Scientist: The binder covers a largely hydrophobic surface, where strands meet helices and loops, on the tRNA-splicing endonuclease subunit Sen15 domain-containing protein from Kazachstania.

The target is: MSVDRDSIEWLVQTNLLHFQKWKNVEVQDRSLSWKDRKIKLLKGSPPQSSSEDNLDENGTIEEYILPVSLSQYNEQYLTLECLDEVYKQLCDPFTERLLLAIVNDDGTIVFYYIYKGIHGPGKV

The starting antibody Fv is: VH: QVQLVQSGAEVKKPGASVKVSCKASGYNLNFSVFHWVRQAPGQGLEWMGYIFYGIGWTNYHQNFKDRVTMTRDTSISTAYMELSRLRSDDTAVYYCARNNILEPNQNGFDPWGQGTTVTVSS VL: DIVMSQSPSSLSASVGDRVTITCKSSQSLYQAAANKNALAWYQQKPGKSPKLLIYWASSRASGVPDRFSGSGSGTDFTLTISSLQPEDFATYYCQQSLRGPTFGQGTKLEIK

This is the structural model for those sequences.
């Protein structure tokens, strides 16, 4: 398994801060142990939001970002069960979405929002 | 180019279940998200939920959470939607539609399947 | 759910006319990760599945003629057909994808 987890997180952080102009993008201290690897999220604020009702204490919306390498995505490391545990253990209560950040082999990053969903009879 | 071919029309009685298939042609579906959208006669489009083809992650609209199951079989490039406890107001055309999270048009559904008519009659 | 409201509900026009269809959302569709608005437009002809016309509010999908254009931001969006052709008579839907997707109620474009 890749040992570049921290390096992916720094790549995504750098991209969000400097290319996408996000604010206060920080790697979170909490981690989830999953199949002998650790998952850490980033947390930060997009540069602009038109939704005034979902603000933090500073009047900004904060988002959680889940960085993954292309190989981790293709290995199906991020199962539905894994994502459920990410929301449960690593996110604030009532978090409704994550920003998936897929780091390609050439270093480009693709972002996609994934929403906390209802997926049939679930485990409790 | 990806094409989506759906299973044929179905007639069901209230209380039954229907399982619609959506077979995708094309290469590497790992980054595809399959959405299910229905359209009752003379009505607009209603989103039901999605499945990430590569990782199997699902998300169902609240109105369907108790009755819908979305799955996929990666060995035959097929996504499925099963709707249980059918009612007469479930009569509609059911579409599968796809987006790819790595493509520039990721926020739009392209392509759509041809639709599957499900008729629920007593 | 984000509510999508289209106007008008129906429209009669002649070949060659310029047509404008509007779509309003109950909240902003700006997606900061993409620096774009998560709004798409579809064309649906009777008995057929919808066809993607516009994505990210203003980008034309592959194979869509230049006469189709999208504009707008935030909560207000417009689809414009600059010179109507016979094959453009259809129902048009806007769709947001910022959250769980929702569609406008549709605008039926008919021959005058």
């Amino acid at each position: 398994m890749s040992v570049d987890r921290d390096s992916i997180e720094w790549l995504v952080q750098t991209n969000l801060l400097h290319f996408q102009k996000w604010k206060n993008v920080e790697v979170q201290d909490r981690s989830l142990s999953w199949k002998d690897r650790k998952i850490k999220l980033l947390k930060g604020s997009p540069p602009q939001s038109s939704s005034e009702d979902n603000l933090d204490e500073n009047g900004t919306i904060e988002e959680y970002i889940l960085p993954v390498s292309l190989s981790q995505y293709n290995e199906q490391y991020l199962t539905l069960e894994c994502l459920d545990e990410v929301y449960k253990q690593l996110c604030d209560p009532f978090t409704e979405r994550l920003l998936l950040a897929i780091v390609n082999d050439d270093g480009t990053i693709v972002f996609y929002y994934i929403y906390k969903g209802i997926h049939g009879p679930g485990k409790v | 180019q990806v094409q989506l071919v759906q299973s044929g029309a179905e007639v069901k009685k209230p209380g039954a279940s229907v399982k619609v298939s959506c077979k995708a042609s094309g290469y590497n579906l790992n980054f595809s998200v399959f959405h299910w959208v229905r359209q009752a006669p003379g009505q607009g489009l209603e989103w039901m939920g999605y499945i990430f083809y590569g990782i199997g992650w699902t998300n169902y609209h609240q109105n369907f959470k108790d009755r819908v199951t979305m799955t996929r079989d990666t060995s035959i490039s097929t996504a499925y939607m099963e709707l249980s406890r059918l009612r007469s107001d479930d009569t509609a055309v059911y579409y599968c539609a796809r987006n790819n999270i790595l493509e520039p048009n990721q926020n739009g559904f392209d392509p759509w399947g041809q639709g599957t008519t499900v008729t629920v009659s007593s | 759910d984000i509510v999508m409201s289209q106007s008008p509900s129906s429209l009669s026009a002649s070949v060659g006319d310029r047509v404008t269809i509007t779509c309003k959302s109950s909240q902003s569709l700006y997606q900061a990760a993409a620096n774009k608005n998560a709004l798409a437009w579809y064309q649906q002809k009777p008995g057929k599945s919808p066809k993607l016309l516009i994505y990210w509010a203003s980008s034309r999908a592959s194979g869509v003629p230049d006469r189709f254009s999208g504009s707008g931001s935030g909560t207000d969006f417009t689809l414009t057909i600059s010179s109507l052709q016979p094959e453009d008579f259809a129902t048009y839907y806007c769709q947001q994808s910022l959250r769980g997707p929702t569609f406008g109620q549709g605008t039926k474009l008919e021959i005058k």

Colleague: All structures and outcomes here are computed, not measured. HC and LC mark the binder's heavy and light chains, each numbered sequentially; unprefixed residues are the target's.

Scientist: LC Q31 in CDR-L1 rests on Y113, and the backbone of LC L98 in CDR-L3 hydrogen-bonds to Y115. Does LC Q31L + LC L98A reduce binding?

Colleague: No, predicted binding increases, making this the working design. Both contacts persist. Leucine may suit the tyrosine ring, or alanine may relieve crowding; this step cannot separate them.

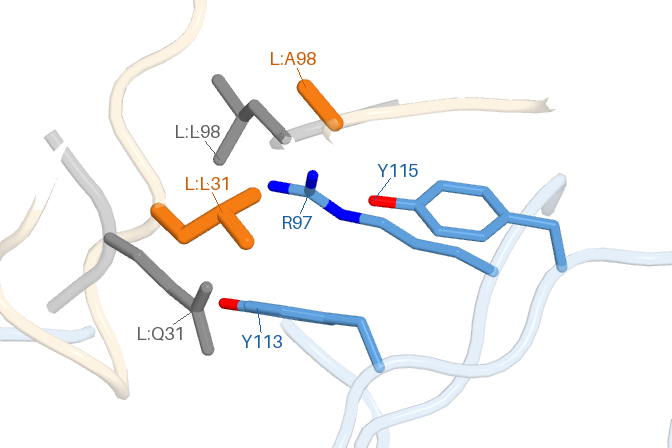
LC Q31L + LC L98A near R97, Y113 and Y115, with old side chains gray, new ones orange and target residues blue. Only one of the repeated predictions is pictured each time, with dashes for its possible hydrogen bonds; only those that persist from model to model count as bonds in the text.

Scientist: HC Q106 in CDR-H3 touches Y112, and LC L31 touches Y113. How does HC Q106P + LC L31N look?

Colleague: Very poor; predicted binding deteriorates sharply, so neither stays. The model cannot place either residue reliably, leaving no contacts to explain why.

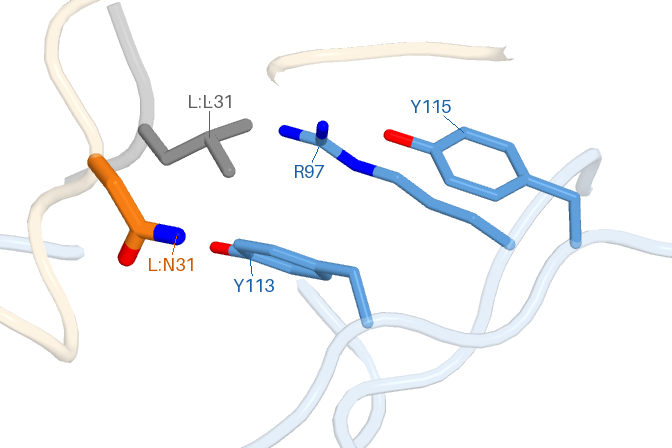
LC L31N near R97, Y113 and Y115.

Scientist: HC F52 in CDR-H2 lies against Y112. Does HC F52L reduce affinity?

Colleague: Yes, computed affinity falls, and phenylalanine stays. Leucine touches I114 instead, and the loop loses hydrogen bonds to Q76 and L78. The ring probably helps seat this loop.

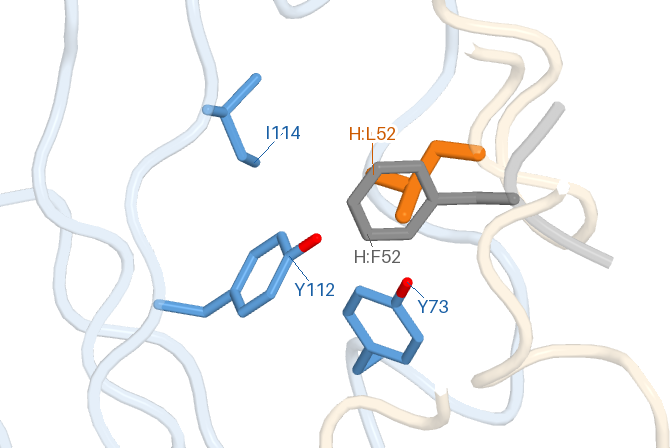
HC F52L near Y73, Y112 and I114.

Scientist: LC A34 in CDR-L1 has no lasting target contact. Would dropping LC A34N mean missing a better binder?

Colleague: Yes, keep it; it is predicted to bind far better and joins the working design. Asparagine hydrogen-bonds to the F111 backbone, as HC Q106 now does, and the LC A33 backbone bonds to Y113. The amide likely anchors the loop to exposed strand backbone, which a methyl group cannot do.

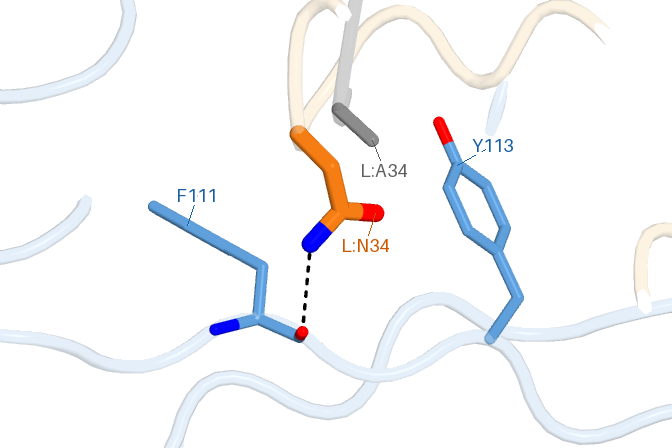
LC A34N near F111 and Y113.

Scientist: LC A98 bonds to Y115 through its backbone. Is the reversal LC A98L likely to hurt the interaction?

Colleague: Yes, the prediction is far worse, so alanine stays. The Y115 bond survives, but LC N34 loses its bond to F111. Bulk here probably disturbs neighboring CDR-L1.

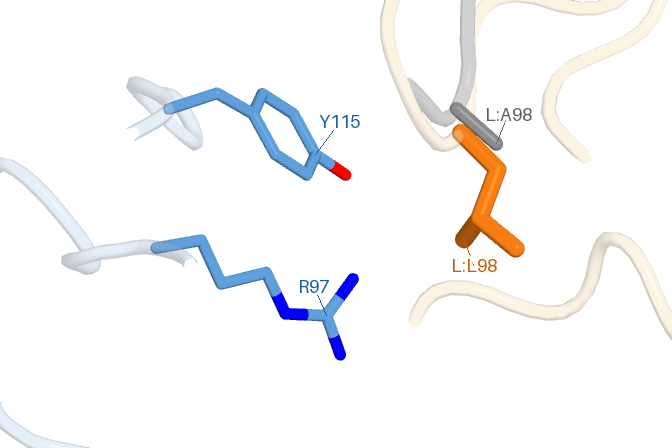
LC A98L near R97 and Y115.

Scientist: HC F31 in CDR-H1 nestles against L70, Y73 and I102, and the backbone of HC T58 in CDR-H2 bonds to H119. Does HC F31R + HC T58S reduce binding?

Colleague: Yes, modelled binding drops greatly, and both are discarded. Arginine only grazes L70, Y73 and N74, while HC N30 loses its bonds to Y73 and N74. Serine retains the H119 bond and adds one to the G120 backbone. Charge on a hydrophobic patch is the likelier culprit, though neither mutation is isolated.

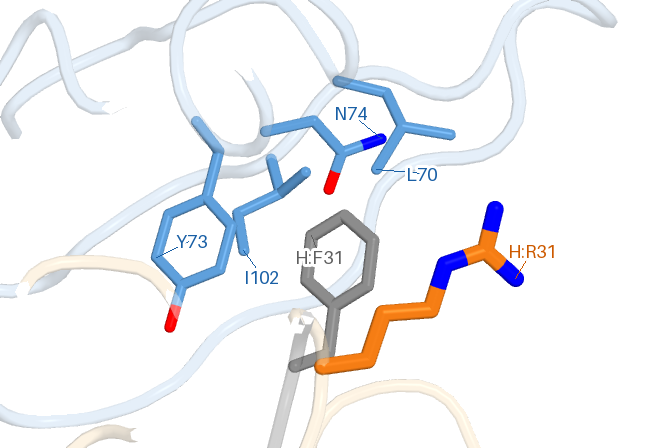
HC F31R near L70, Y73, N74 and I102.

Scientist: LC G100 in CDR-L3 makes no consistent contact. How does LC G100L look?

Colleague: Promising: predicted binding improves, and the working design takes it. Leucine lies against Y115, plausibly burying more of that ring. Elsewhere, HC N28 and HC N30 gain hydrogen bonds around N74 and Q76, while some other HC bonds disappear.

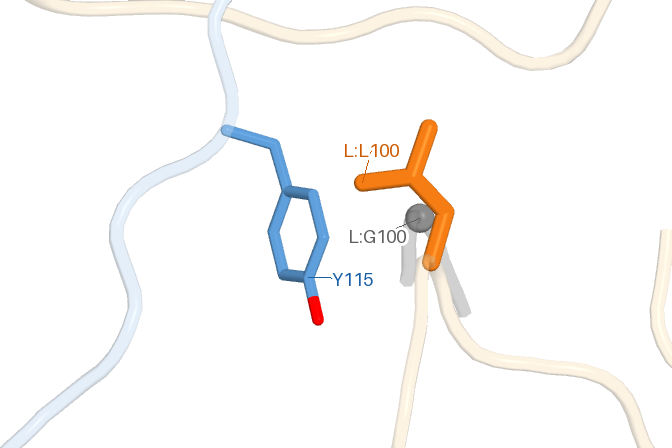
LC G100L near Y115.

Scientist: HC G54 in CDR-H2 just brushes Q76 and L78. Does HC G54A reduce affinity?

Colleague: No, computed affinity is about the same, so glycine remains. Alanine reaches Y73, but HC I101 loses I102 and LC A33 loses Y113, perhaps cancelling the gain.

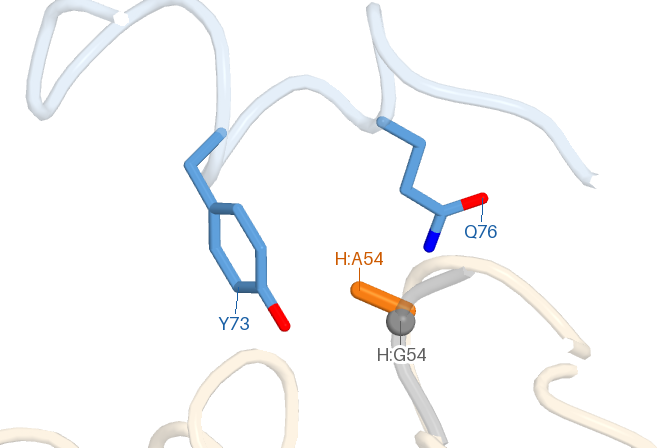
HC G54A near Y73 and Q76.

Scientist: HC N30 in CDR-H1 hydrogen-bonds to N74 and Q76, and HC N99 in CDR-H3 to Y112. Would skipping HC N30I + HC N99Y mean missing a better binder?

Colleague: No, drop it; predicted binding declines steeply. Isoleucine touches Q76 but forfeits the hydrogen bonds, and HC N28 loses its bond to N74. Tyrosine still bonds to Y112 and also presses against it. The lost polar network could be responsible, as could the tyrosine's bulk.

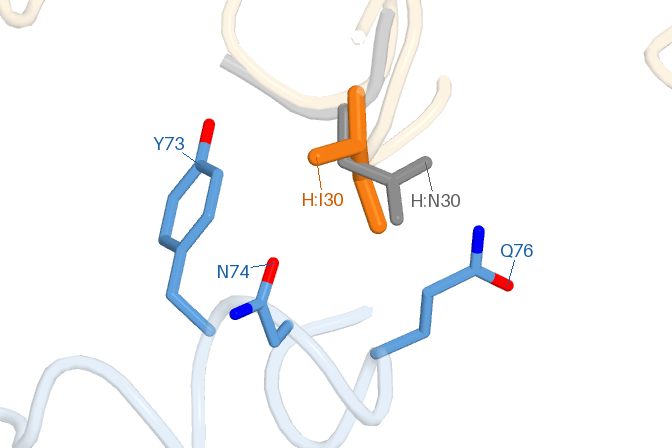
HC N30I near Y73, N74 and Q76.

Scientist: HC I55 in CDR-H2 contacts Y73, L78, T79 and L83, with a backbone bond to L80, while LC L31 sits on Y113. Is HC I55T + LC L31N likely to hurt?

Colleague: Yes, it is expected to, so neither is kept. Threonine retains only Y73. Asparagine still touches Y113, but LC N34 loses its F111 bond as HC Q106 gains one. Both mutations put polar groups on hydrophobic surface, so either may contribute.

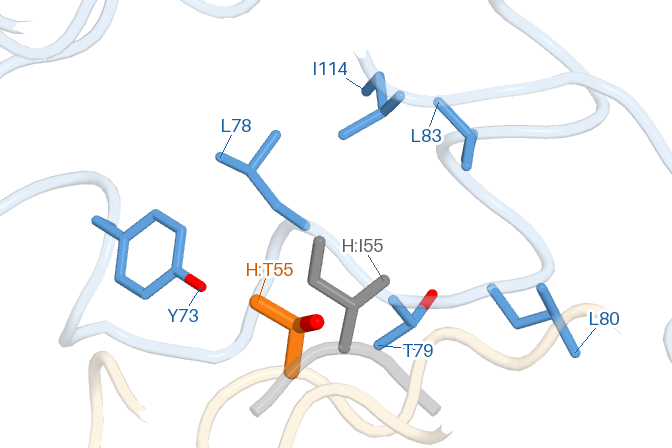
HC I55T near Y73, L78, T79, L80 and L83.

Scientist: HC F52 now touches Y112 and I114. LC R99 in CDR-L3 leans on Y115, close to the similarly charged R97. Does HC F52W + LC R99D reduce binding?

Colleague: Yes, predicted binding falls, and the working design stands. Tryptophan adds Y73 and L100, while aspartate removes the like charge but hardly reaches Y115. The contacts don't settle the cause; an oversized ring or lost Y115 packing might contribute.

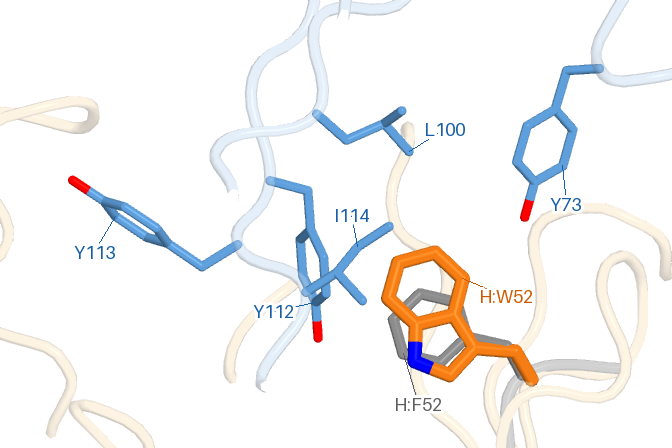
HC F52W near Y73, L100, Y112 and I114.

Scientist: HC T58 rests against H119. How does HC T58H look?

Colleague: Unremarkable, with modelled binding essentially unchanged, so threonine stays. Histidine adds L80, K123 and a backbone bond to H119. However, HC N59 trades bonds to the Y115 and G117 backbones for one to K116, possibly offsetting that.

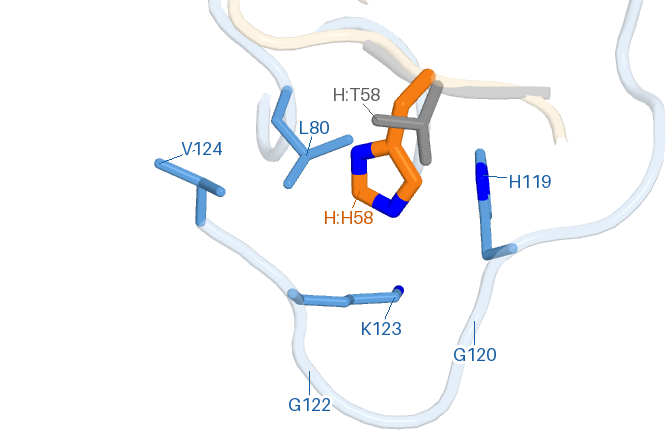
HC T58H near L80, H119 and K123.

Scientist: Returning to the ring against Y112 and I114, does HC F52R reduce affinity?

Colleague: Yes, predicted affinity drops severely, and the mutation is rejected. Arginine has no dependable modelled position, so I can only infer that this hydrophobic site resists a buried charge.

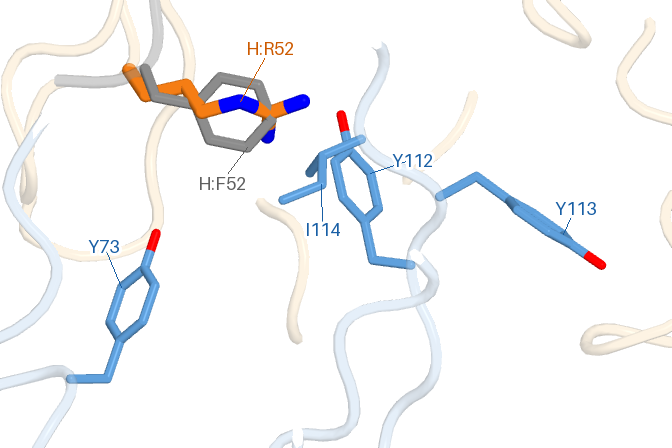
HC F52R near Y73, Y112, Y113 and I114.

Scientist: HC F31 currently contacts L70, Y73 and N74. I'm tempted to drop HC F31V. Would I miss a better binder?

Colleague: No, it is predicted to bind about the same, so phenylalanine remains. Valine keeps only Y73; nearby bonds to N74 disappear, while HC Y60 gains one to the H119 backbone. A smaller hydrophobic group apparently suffices.

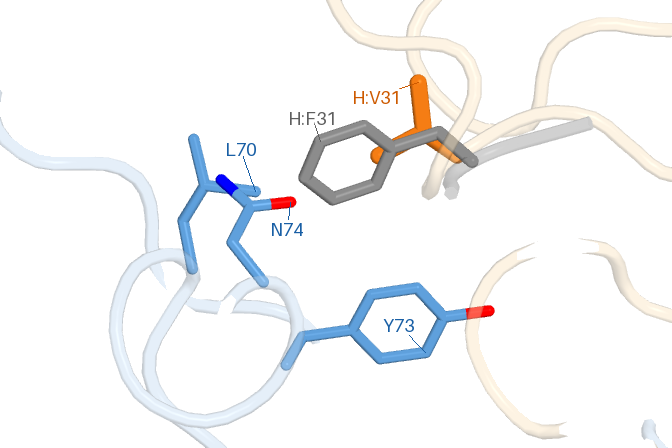
HC F31V near L70, Y73 and N74.

Scientist: LC R99 still lies on Y115 near R97. Is LC R99S likely to hurt?

Colleague: No, the predicted interaction holds, and arginine stays. Serine scarcely touches Y115, but relief of repulsion may compensate. That hints at tryptophan as the problem in the earlier pair, though serine is not aspartate.

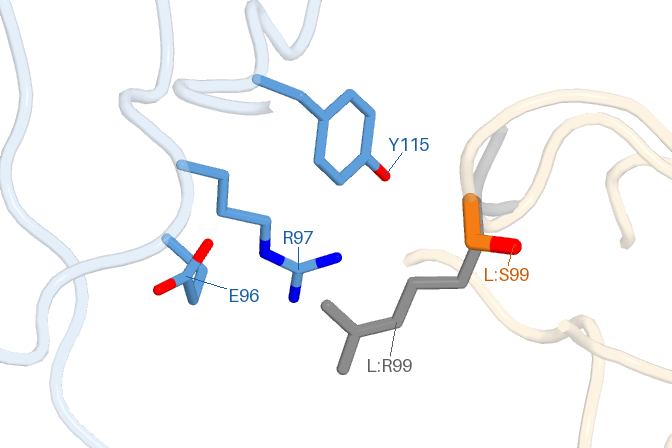
LC R99S near E96, R97 and Y115.

Scientist: Which design ranks best overall?

Colleague: The one carrying LC Q31L + LC A34N + LC L98A + LC G100L. It is predicted to bind far better than the start, with a confidently modelled interface.

Its sequence is: VH: QVQLVQSGAEVKKPGASVKVSCKASGYNLNFSVFHWVRQAPGQGLEWMGYIFYGIGWTNYHQNFKDRVTMTRDTSISTAYMELSRLRSDDTAVYYCARNNILEPNQNGFDPWGQGTTVTVSS VL: DIVMSQSPSSLSASVGDRVTITCKSSQSLYLAANNKNALAWYQQKPGKSPKLLIYWASSRASGVPDRFSGSGSGTDFTLTISSLQPEDFATYYCQQSARLPTFGQGTKLEIK

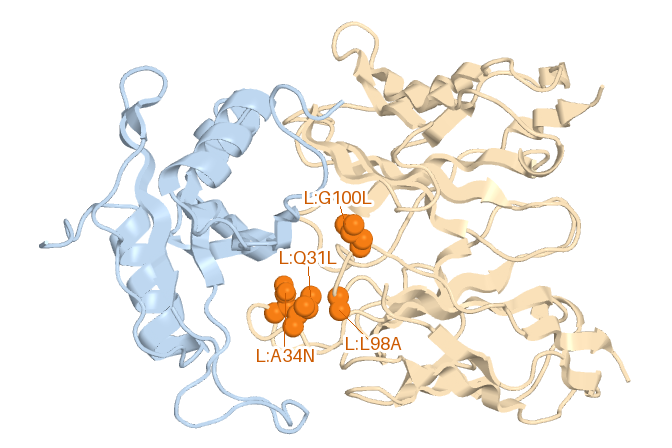
The whole final complex, with the target pale blue, the binder pale orange and side chains differing from the start as orange spheres.

Scientist: What does this target want from a binder?

Colleague: The predictions favor hydrophobic packing secured by hydrogen bonds. Along the strand from F111 to Y115, that means asparagine at LC 34 to reach the backbone, a small alanine at LC 98 and leucine at LC 100 against Y115. Leucine at LC 31 fits Y113, though its benefit is never isolated.

They also favor phenylalanine at HC 52, over Y112 and I114, and a hydrophobic residue at HC 31. Paired mutations suggest, less firmly, keeping isoleucine at HC 55 and asparagines at HC 30 and HC 99. HC 54, HC 58 and LC 99 tolerate some change without gain. Avoid bulk at LC 98, leucine or arginine at HC 52, and probably charge at HC 31.